Scientist: How does a nanobody grip a surface where greasy side chains lie among glutamates? It has to cover the former without stranding the charges of the latter, and that is the problem on this bacterial DUF4143 domain-containing protein.

The target sequence is: MNLSQRSVLRLREEGYLVENVEKYNAFTKRRNDLFGVIDLLAIGPKETVAVQVTSKGNMSSRIKKIEESENLPLMLGAGWRILVHGWFKEKNRWQVKEFEF

The starting nanobody is: QVQLQESGGGLVQPGGSLRLSCSASGSISSFLFMGWYRQALGKQRELVANIFSSGKTFYIDSVKGRFTISRDNAKNMVYLQMNSLKPEDTAVYFCNARGKPSEDALKTEEYWGQGTQVTVSS

Structure prediction before any mutation:
Amino acid sequence: MNLSQRSVLRLREEGYLVENVEKYNAFTKRRNDLFGVIDLLAIGPKETVAVQVTSKGNMSSRIKKIEESENLPLMLGAGWRILVHGWFKEKNRWQVKEFEF
Amino acid sequence: QVQLQESGGGLVQPGGSLRLSCSASGSISSFLFMGWYRQALGKQRELVANIFSSGKTFYIDSVKGRFTISRDNAKNMVYLQMNSLKPEDTAVYFCNARGKPSEDALKTEEYWGQGTQVTVSS
Repeated sequence: MNLSQRSVLRLREEGYLVENVEKYNAFTKRRNDLFGVIDLLAIGPKETVAVQVTSKGNMSSRIKKIEESENLPLMLGAGWRILVHGWFKEKNRWQVKEFEF
Repeated sequence: QVQLQESGGGLVQPGGSLRLSCSASGSISSFLFMGWYRQALGKQRELVANIFSSGKTFYIDSVKGRFTISRDNAKNMVYLQMNSLKPEDTAVYFCNARGKPSEDALKTEEYWGQGTQVTVSS
């Protein structure tokens, strides 16, 4: 189970409708994040939550990527919550660290 | 602790110009971005323009070519030059800022000014 699938399951357990919005473009051979920064979109009754999924070791790099994105103010201004999930194993169990913009 | 204060609003004829100013009580180089939102009577607050710490700018389509956002880091000021004003630009304009995340922070900080009224008379 990849890290994105772990985040999907966690968000669905929290009651969100969740879709992976990262797409592989076979023409360019690149993975494309939604608006350059988003892997998952999660819709709840009162909010939209956008999530970038990574390992805990890469969280700082991903946070910096998002903070430099020209799209961040519009997403936040529209009321979206923007999260980074940093997955890691501790004592052979998967754990997640969460950061919110 | 950061305080934002807008000024420069007022009444103007269609086609006229106004310049809004936003003063910050702290160094604006410590923000990810600053910007302007507006709220017309009975409507939701909407983003108008942003300026990033890099100097890059963003505008919504309805104001492109008419509005210019700029900043002066030495004075801790952000400006919105509004030209070719239209009645639909009538709103309360709010200054907004978003702080840079710290290494140990779990969330960024968001700051708002009190707003300044812009009225474009028909």

Colleague: Every structure and binding effect here is predicted by computation, and none is measured. Numbering runs sequentially along each chain and follows no antibody scheme. At the start, the binder's CDR1 and CDR2 face a largely helical target stretch from Glu67 to Leu74, while CDR3 makes backbone hydrogen bonds with the target strand at Glu100.

Scientist: What happens with F33Y in CDR1 and F52R in CDR2?

Colleague: The design underperforms the start in silico, so the start remains the current lead. Phe33 touches target Leu72 and Pro73, and Phe52 covers target Ser69, Glu70 and Pro73. Added polarity may suit that patch poorly, but the variant cannot be placed reliably.

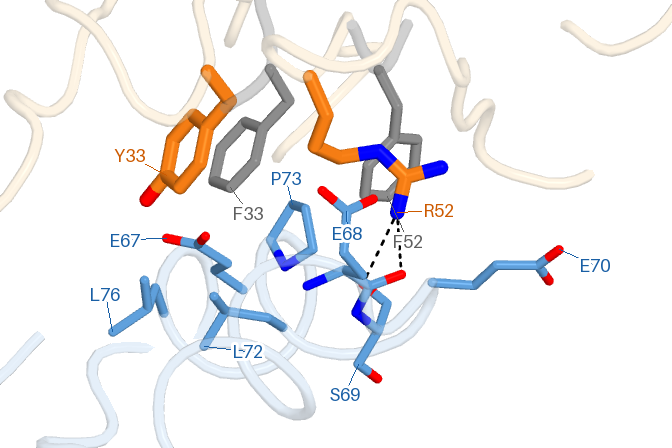
F52R and F33Y, with old side chains gray, new ones orange, and target residues including Glu70, Leu72 and Pro73 blue. Each close-up shows one of several predicted models, with close polar atoms joined by dashes; the text counts only contacts that most of the models share.

Scientist: And F58L in CDR2 with T108Y in CDR3?

Colleague: Predicted affinity increases, and this becomes the current lead. Leu58 keeps the contact with target Leu74. Tyr108 retains threonine's contacts with target Phe99 and Phe101 and its backbone bond to Glu100, and also reaches target Glu67, touching it and forming a hydrogen bond. Elsewhere, binder Phe33 gains target Leu76. Bridging helix and strand plausibly helps, though neither change is isolated.

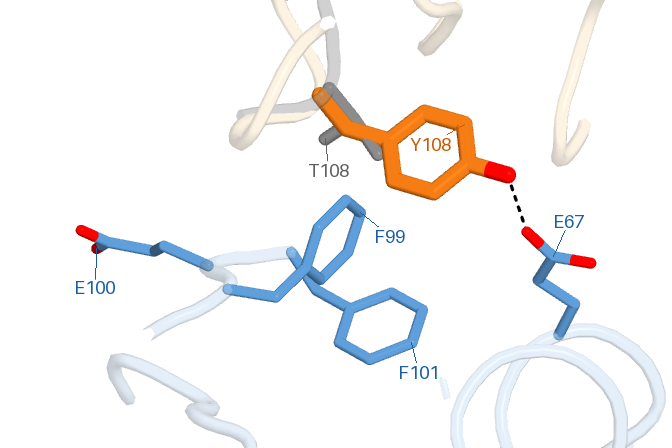
T108Y beside target Glu67, Phe99, Glu100 and Phe101.

Scientist: What about L32K and F33N in CDR1, plus K100S in CDR3?

Colleague: They are strongly disfavored by the calculation. In the lead, Leu32 meets target Glu67 and Leu72, Phe33 meets Pro73 and Leu76, and binder Lys100 lies against target Phe99. No dependable complex emerges, perhaps because so much nonpolar surface is removed.

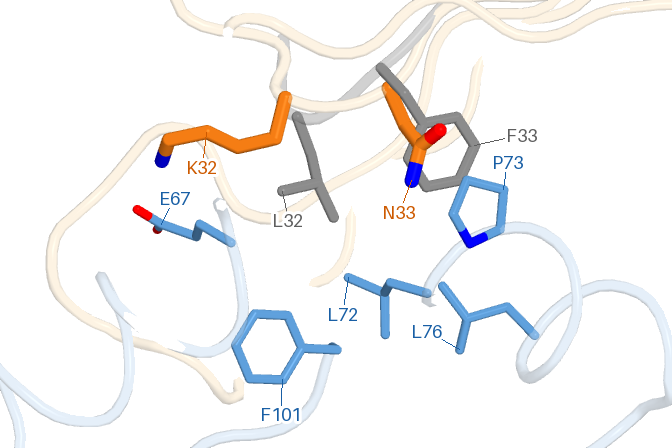
F33N and L32K laid onto the earlier design's pose, near target Glu67, Leu72, Pro73 and Leu76.

Scientist: How do F33I and L58Q fare?

Colleague: Predicted affinity decreases sharply. They replace the ring against target Pro73 and Leu76 and the leucine against target Leu74. Isoleucine's shape or glutamine's polarity could be responsible, but the new arrangement is uncertain.

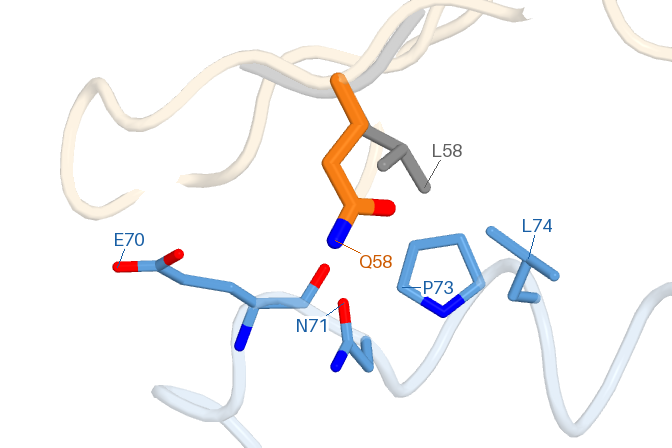
L58Q overlaid on the earlier design's pose, near target Glu70, Pro73 and Leu74.

Scientist: Suppose CDR3 takes L106R and Y108A.

Colleague: That design falls far below the lead in silico and has no trustworthy placement. Leu106 touches target Lys97, and both positions bond to the backbone of target Glu100. Arginine may be repelled by that lysine, while alanine cannot fill the space of the tyrosine ring.

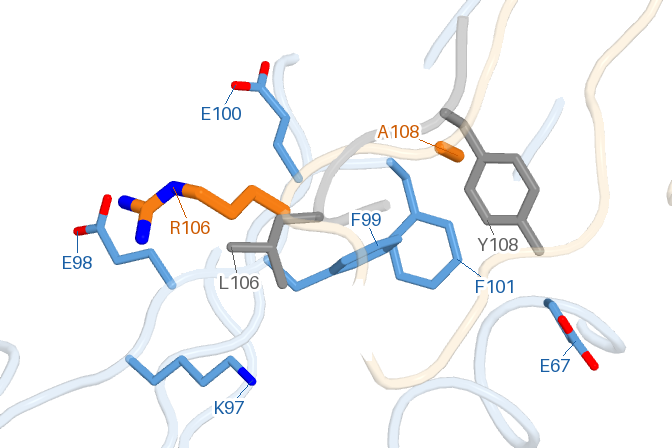
Y108A and L106R with target Glu67 and Lys97 through Phe101.

Scientist: What do N50G, F52M and K56E do in CDR2?

Colleague: The calculation disfavors them. Gly50 gives up asparagine's contact with target Pro73, and Met52 holds that proline but loses target Ser69 and Glu70. Where Lys56 forms a salt bridge with Glu70, Glu56 brings two negative charges together. Each could contribute, and the lead stands.

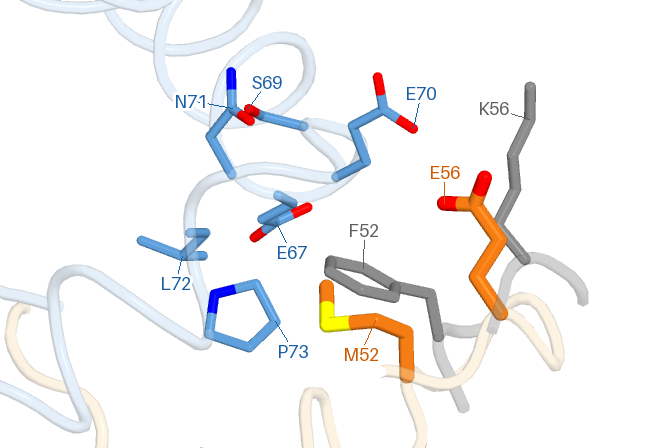
F52M and K56E near target Ser69, Glu70 and Pro73.

Scientist: And L58G with Y108F?

Colleague: The pair underperforms heavily in silico. Glycine removes the side chain touching target Leu74, and phenylalanine lacks the hydroxyl for the hydrogen bond to target Glu67. Glycine might also loosen the binder's backbone, but without a reliable structure the effects cannot be separated.

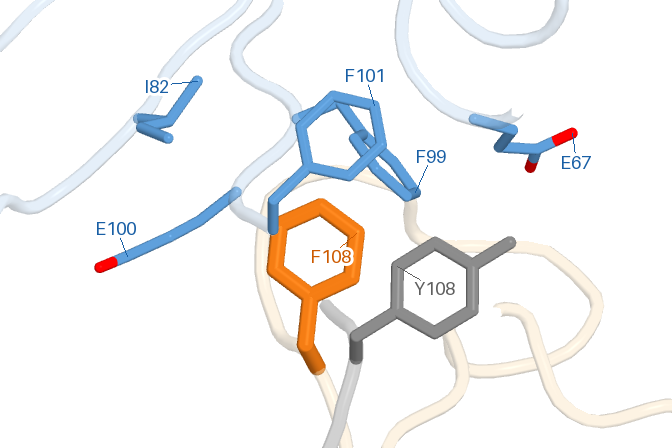
Y108F superimposed on the earlier design's pose, with target Glu67, Phe99 and Phe101.

Scientist: What comes of L32A with the CDR3 changes R98L and L106M?

Colleague: This design outperforms the lead in silico, and all three changes carry forward. Ala32 still touches target Glu67 but releases Leu72. Leu98 stays against target Leu76, without arginine's hydrogen bond to the Phe101 backbone. Met106 keeps target Lys97 and the Glu100 backbone bond, and adds Phe99. Flexible methionine may fit the strand better, and leucine may suit its nonpolar neighbor, but the credit cannot be divided.

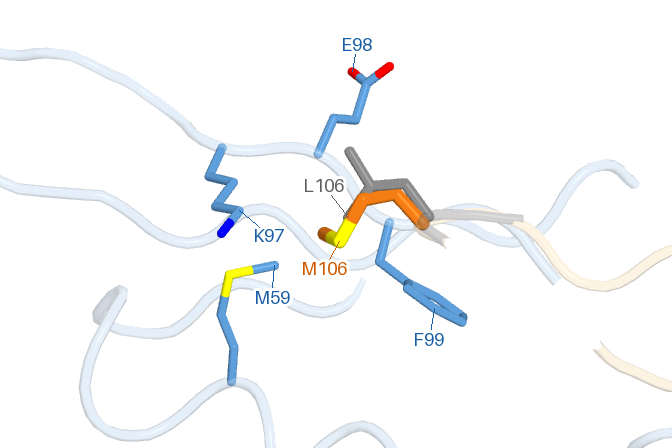
L106M among target Met59, Lys97, Glu98 and Phe99.

Scientist: How about F33L and L58V?

Colleague: Predicted affinity drops steeply. Phe33 spans target Leu72, Pro73 and Leu76, whereas Leu33 reaches only Pro73. Position 58 touches target Glu70 with either side chain, and binder Phe52 shifts off Glu70 and Pro73 toward Glu67 and Glu68. This suggests that being hydrophobic is not enough at 33.

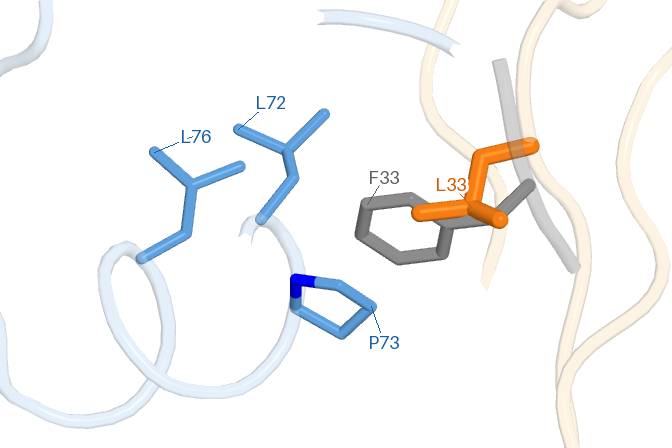
F33L facing target Leu72, Pro73 and Leu76.

Scientist: What follows from F52W, S53R and Y108D?

Colleague: The calculation strongly disfavors them and settles on no convincing complex. In CDR2, Phe52 covers target Ser69, Glu70 and Pro73, while Ser53 only grazes Glu68, so larger residues may crowd the site. Asp108 would also replace a ring with negative charge near target Glu67.

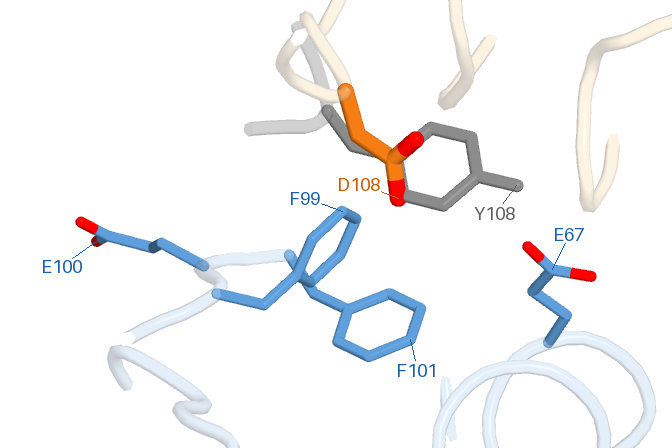
Y108D laid onto the earlier design's pose, beside target Glu67, Phe99 and Phe101.

Scientist: And S53G with K107R?

Colleague: Predicted affinity is essentially unchanged, so neither is kept. Gly53 loses a marginal contact with target Glu68. In CDR3, Arg107 rests against target Glu100 as lysine does and adds a salt bridge, with no evident net benefit.

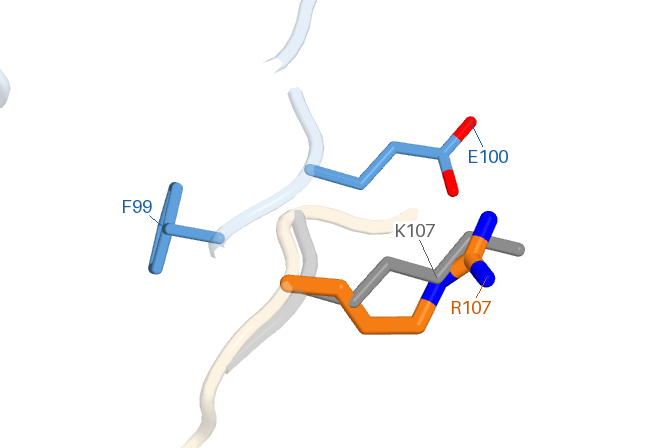
K107R next to target Phe99 and Glu100.

Scientist: What about L98W and K107H?

Colleague: They underperform by a wide margin in silico. Trp98 keeps target Leu76 and adds Phe101, while His107 still touches target Glu100. The contacts do not explain this loss.

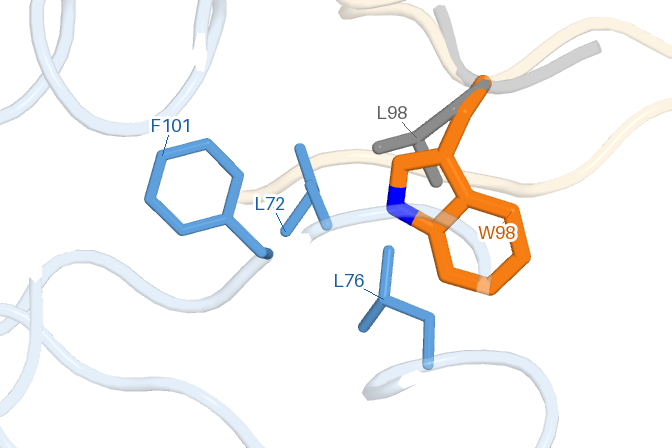
L98W with target Leu72, Leu76 and Phe101.

Scientist: Where do F33M, K56R and L98I leave us?

Colleague: With a large decrease in predicted affinity, and the same lead. Phe33 and Leu98 both meet target Leu76, and Lys56 touches target Glu70. The changes preserve hydrophobicity or charge, so shape may matter, although the variant's contacts cannot be assigned with confidence.

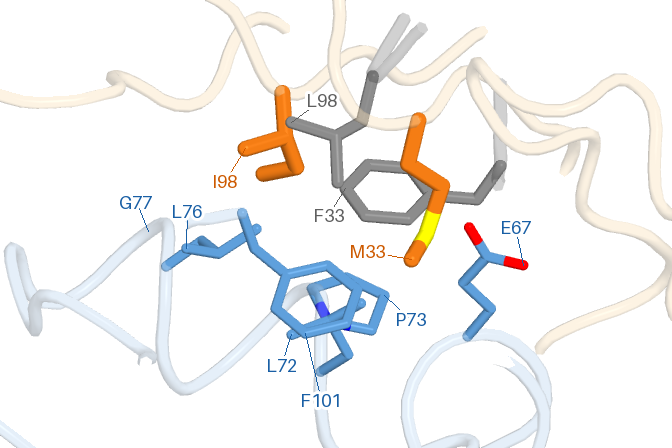
F33M and L98I around target Leu72, Pro73, Leu76 and Phe101.

Scientist: What happens with E109P and E110L in CDR3?

Colleague: The calculation favors them, making this the current lead. Neither binder glutamate has a stable target contact, nor does Pro109, but Leu110 reaches target Leu76. Framework Tyr37 gains a hydrogen bond to the target Pro73 backbone. Binder Lys100 leaves target Phe99 for a salt bridge with Glu67, while Tyr108 loses its hydrogen bond to that glutamate. Extra nonpolar coverage, a stiffer loop and less negative charge are all possible reasons.

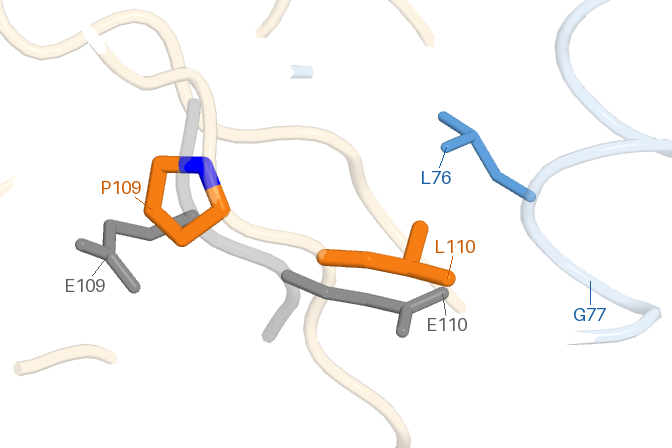
E110L and E109P with target Leu76 and Gly77.

Scientist: How do F33Y, F52Y and Y108R compare?

Colleague: They are heavily disfavored in the calculation. Tyr52 adds a hydrogen bond to the target Ser69 backbone, and Arg108 forms a salt bridge with target Glu67. However, Tyr33 loses target Leu76, Arg108 loses tyrosine's contact with target Ile63, and binder Lys100 no longer pairs with Glu67. The new polar bonds apparently fail to repay those losses.

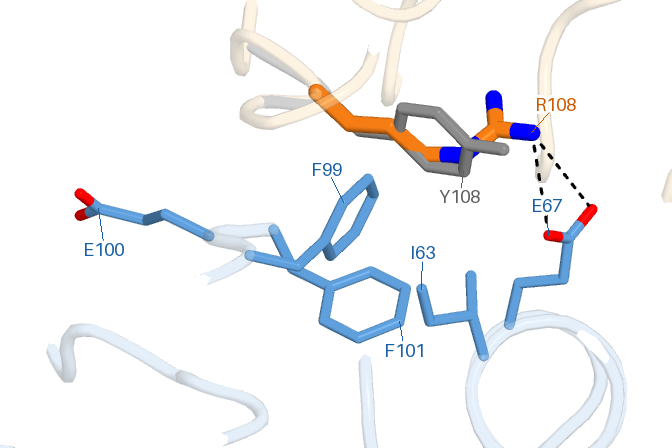
Y108R among target Ile63, Glu67, Phe99 and Phe101.

Scientist: And M106L with Y108T, restoring the starting residues?

Colleague: Predicted affinity decreases greatly. Both backbone bonds to target Glu100 survive, but Leu106 loses target Lys97 and Phe99, and Thr108 loses Ile63. The salt bridges from binder Lys100 and Lys107 go too. Backbone pairing seems to need support from the side chains.

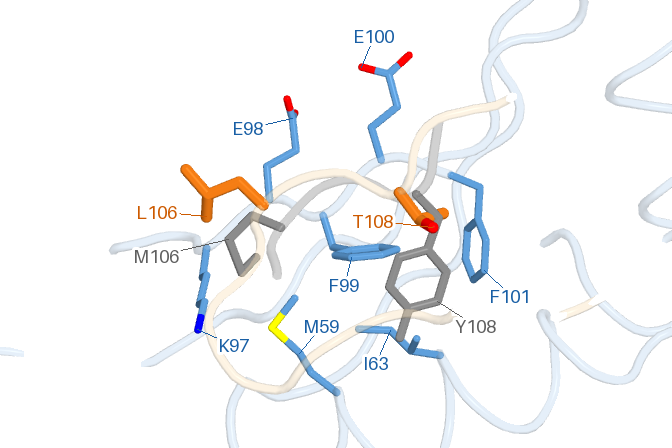
Y108T and M106L with target Ile63, Lys97, Phe99 and Phe101.

Scientist: What do A32H and N50L give?

Colleague: A design that trails the lead badly in silico. His32 keeps alanine's contact with target Glu67 and bonds to its backbone, while Leu50 touches target Pro73 as asparagine does. Yet binder Phe33 loses target Leu72 and Leu76, so its new neighbors may be unseating it.

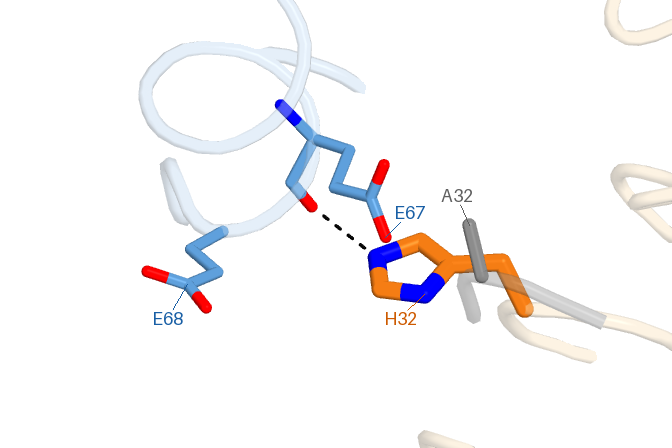
A32H beside target Glu67 and Glu68.

Scientist: Consider N50D, F52W and Y108F.

Colleague: The calculation strongly disfavors that set, and its binding geometry is unresolved. Asn50 and Phe52 both meet target Pro73 in the lead, while Tyr108 meets target Ile63, Phe99 and Phe101. Charge and bulk beside the proline may be the trouble, but no change is isolated.

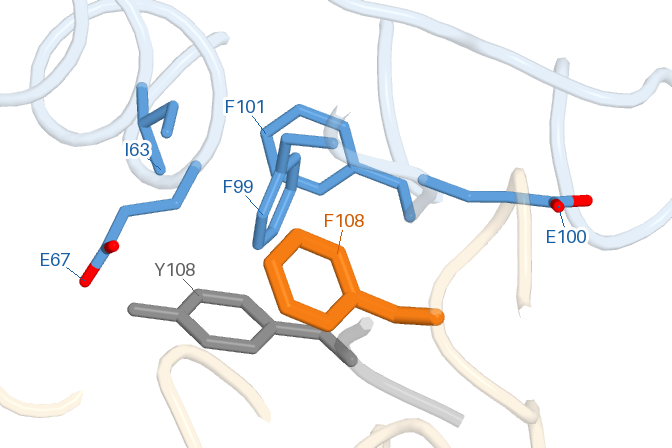
Y108F overlaid on the earlier design's pose, near target Ile63, Glu67, Phe99 and Phe101.

Scientist: And K100R with Y108F?

Colleague: The design is about level in silico, so the lead stays. Binder Arg100 preserves the salt bridge with target Glu67, without lysine's close approach to target Lys64. Phe108 keeps target Ile63, Phe99, Phe101 and the Glu100 backbone bond, and also touches Glu67. The hydroxyl looks dispensable here, which hints that the earlier designs containing Y108F suffer from their other changes.

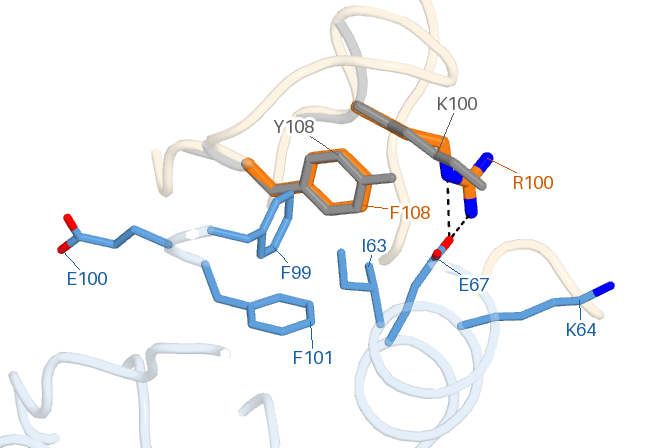
Y108F and K100R with target Ile63, Lys64, Glu67, Phe99 and Phe101.

Scientist: Which design is best overall?

Colleague: The one carrying L32A, F58L, R98L, L106M, T108Y, E109P and E110L. It far outperforms the start in silico, and its interface is predicted with confidence.

Its sequence is: QVQLQESGGGLVQPGGSLRLSCSASGSISSFAFMGWYRQALGKQRELVANIFSSGKTLYIDSVKGRFTISRDNAKNMVYLQMNSLKPEDTAVYFCNALGKPSEDAMKYPLYWGQGTQVTVSS

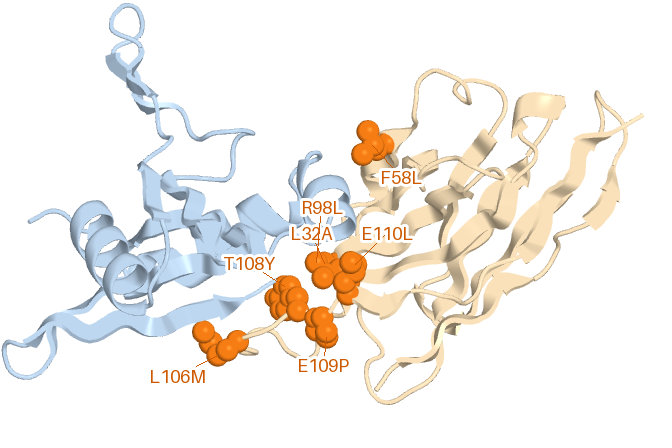
The whole final complex, with the target pale blue, the binder pale orange, and side chains that differ from the start as orange spheres.

Scientist: So what does this target want from a binder?

Colleague: The predictions favor well-fitted nonpolar coverage, though the changes come in groups, so individual preferences are inferred. On the binder, they favor Phe33 across target Leu72, Pro73 and Leu76, Phe52 and Asn50 beside that proline, a small residue at 32, and leucines at 98 and 110 around Leu76. Along the strand, they favor Met106 and a tyrosine or phenylalanine at 108, both positions bonded to the target Glu100 backbone, with the ring against target Ile63, Phe99 and Phe101. Positive side chains at binder 56, 100 and 107 complement target Glu70, Glu67 and Glu100, respectively.

The predictions disfavor designs that replace Phe33 or Phe52, put a small or charged residue at 108, place tryptophan at 98, or set an acid beside the target's glutamates. They also argue against trading nonpolar fit for an extra hydrogen bond or salt bridge.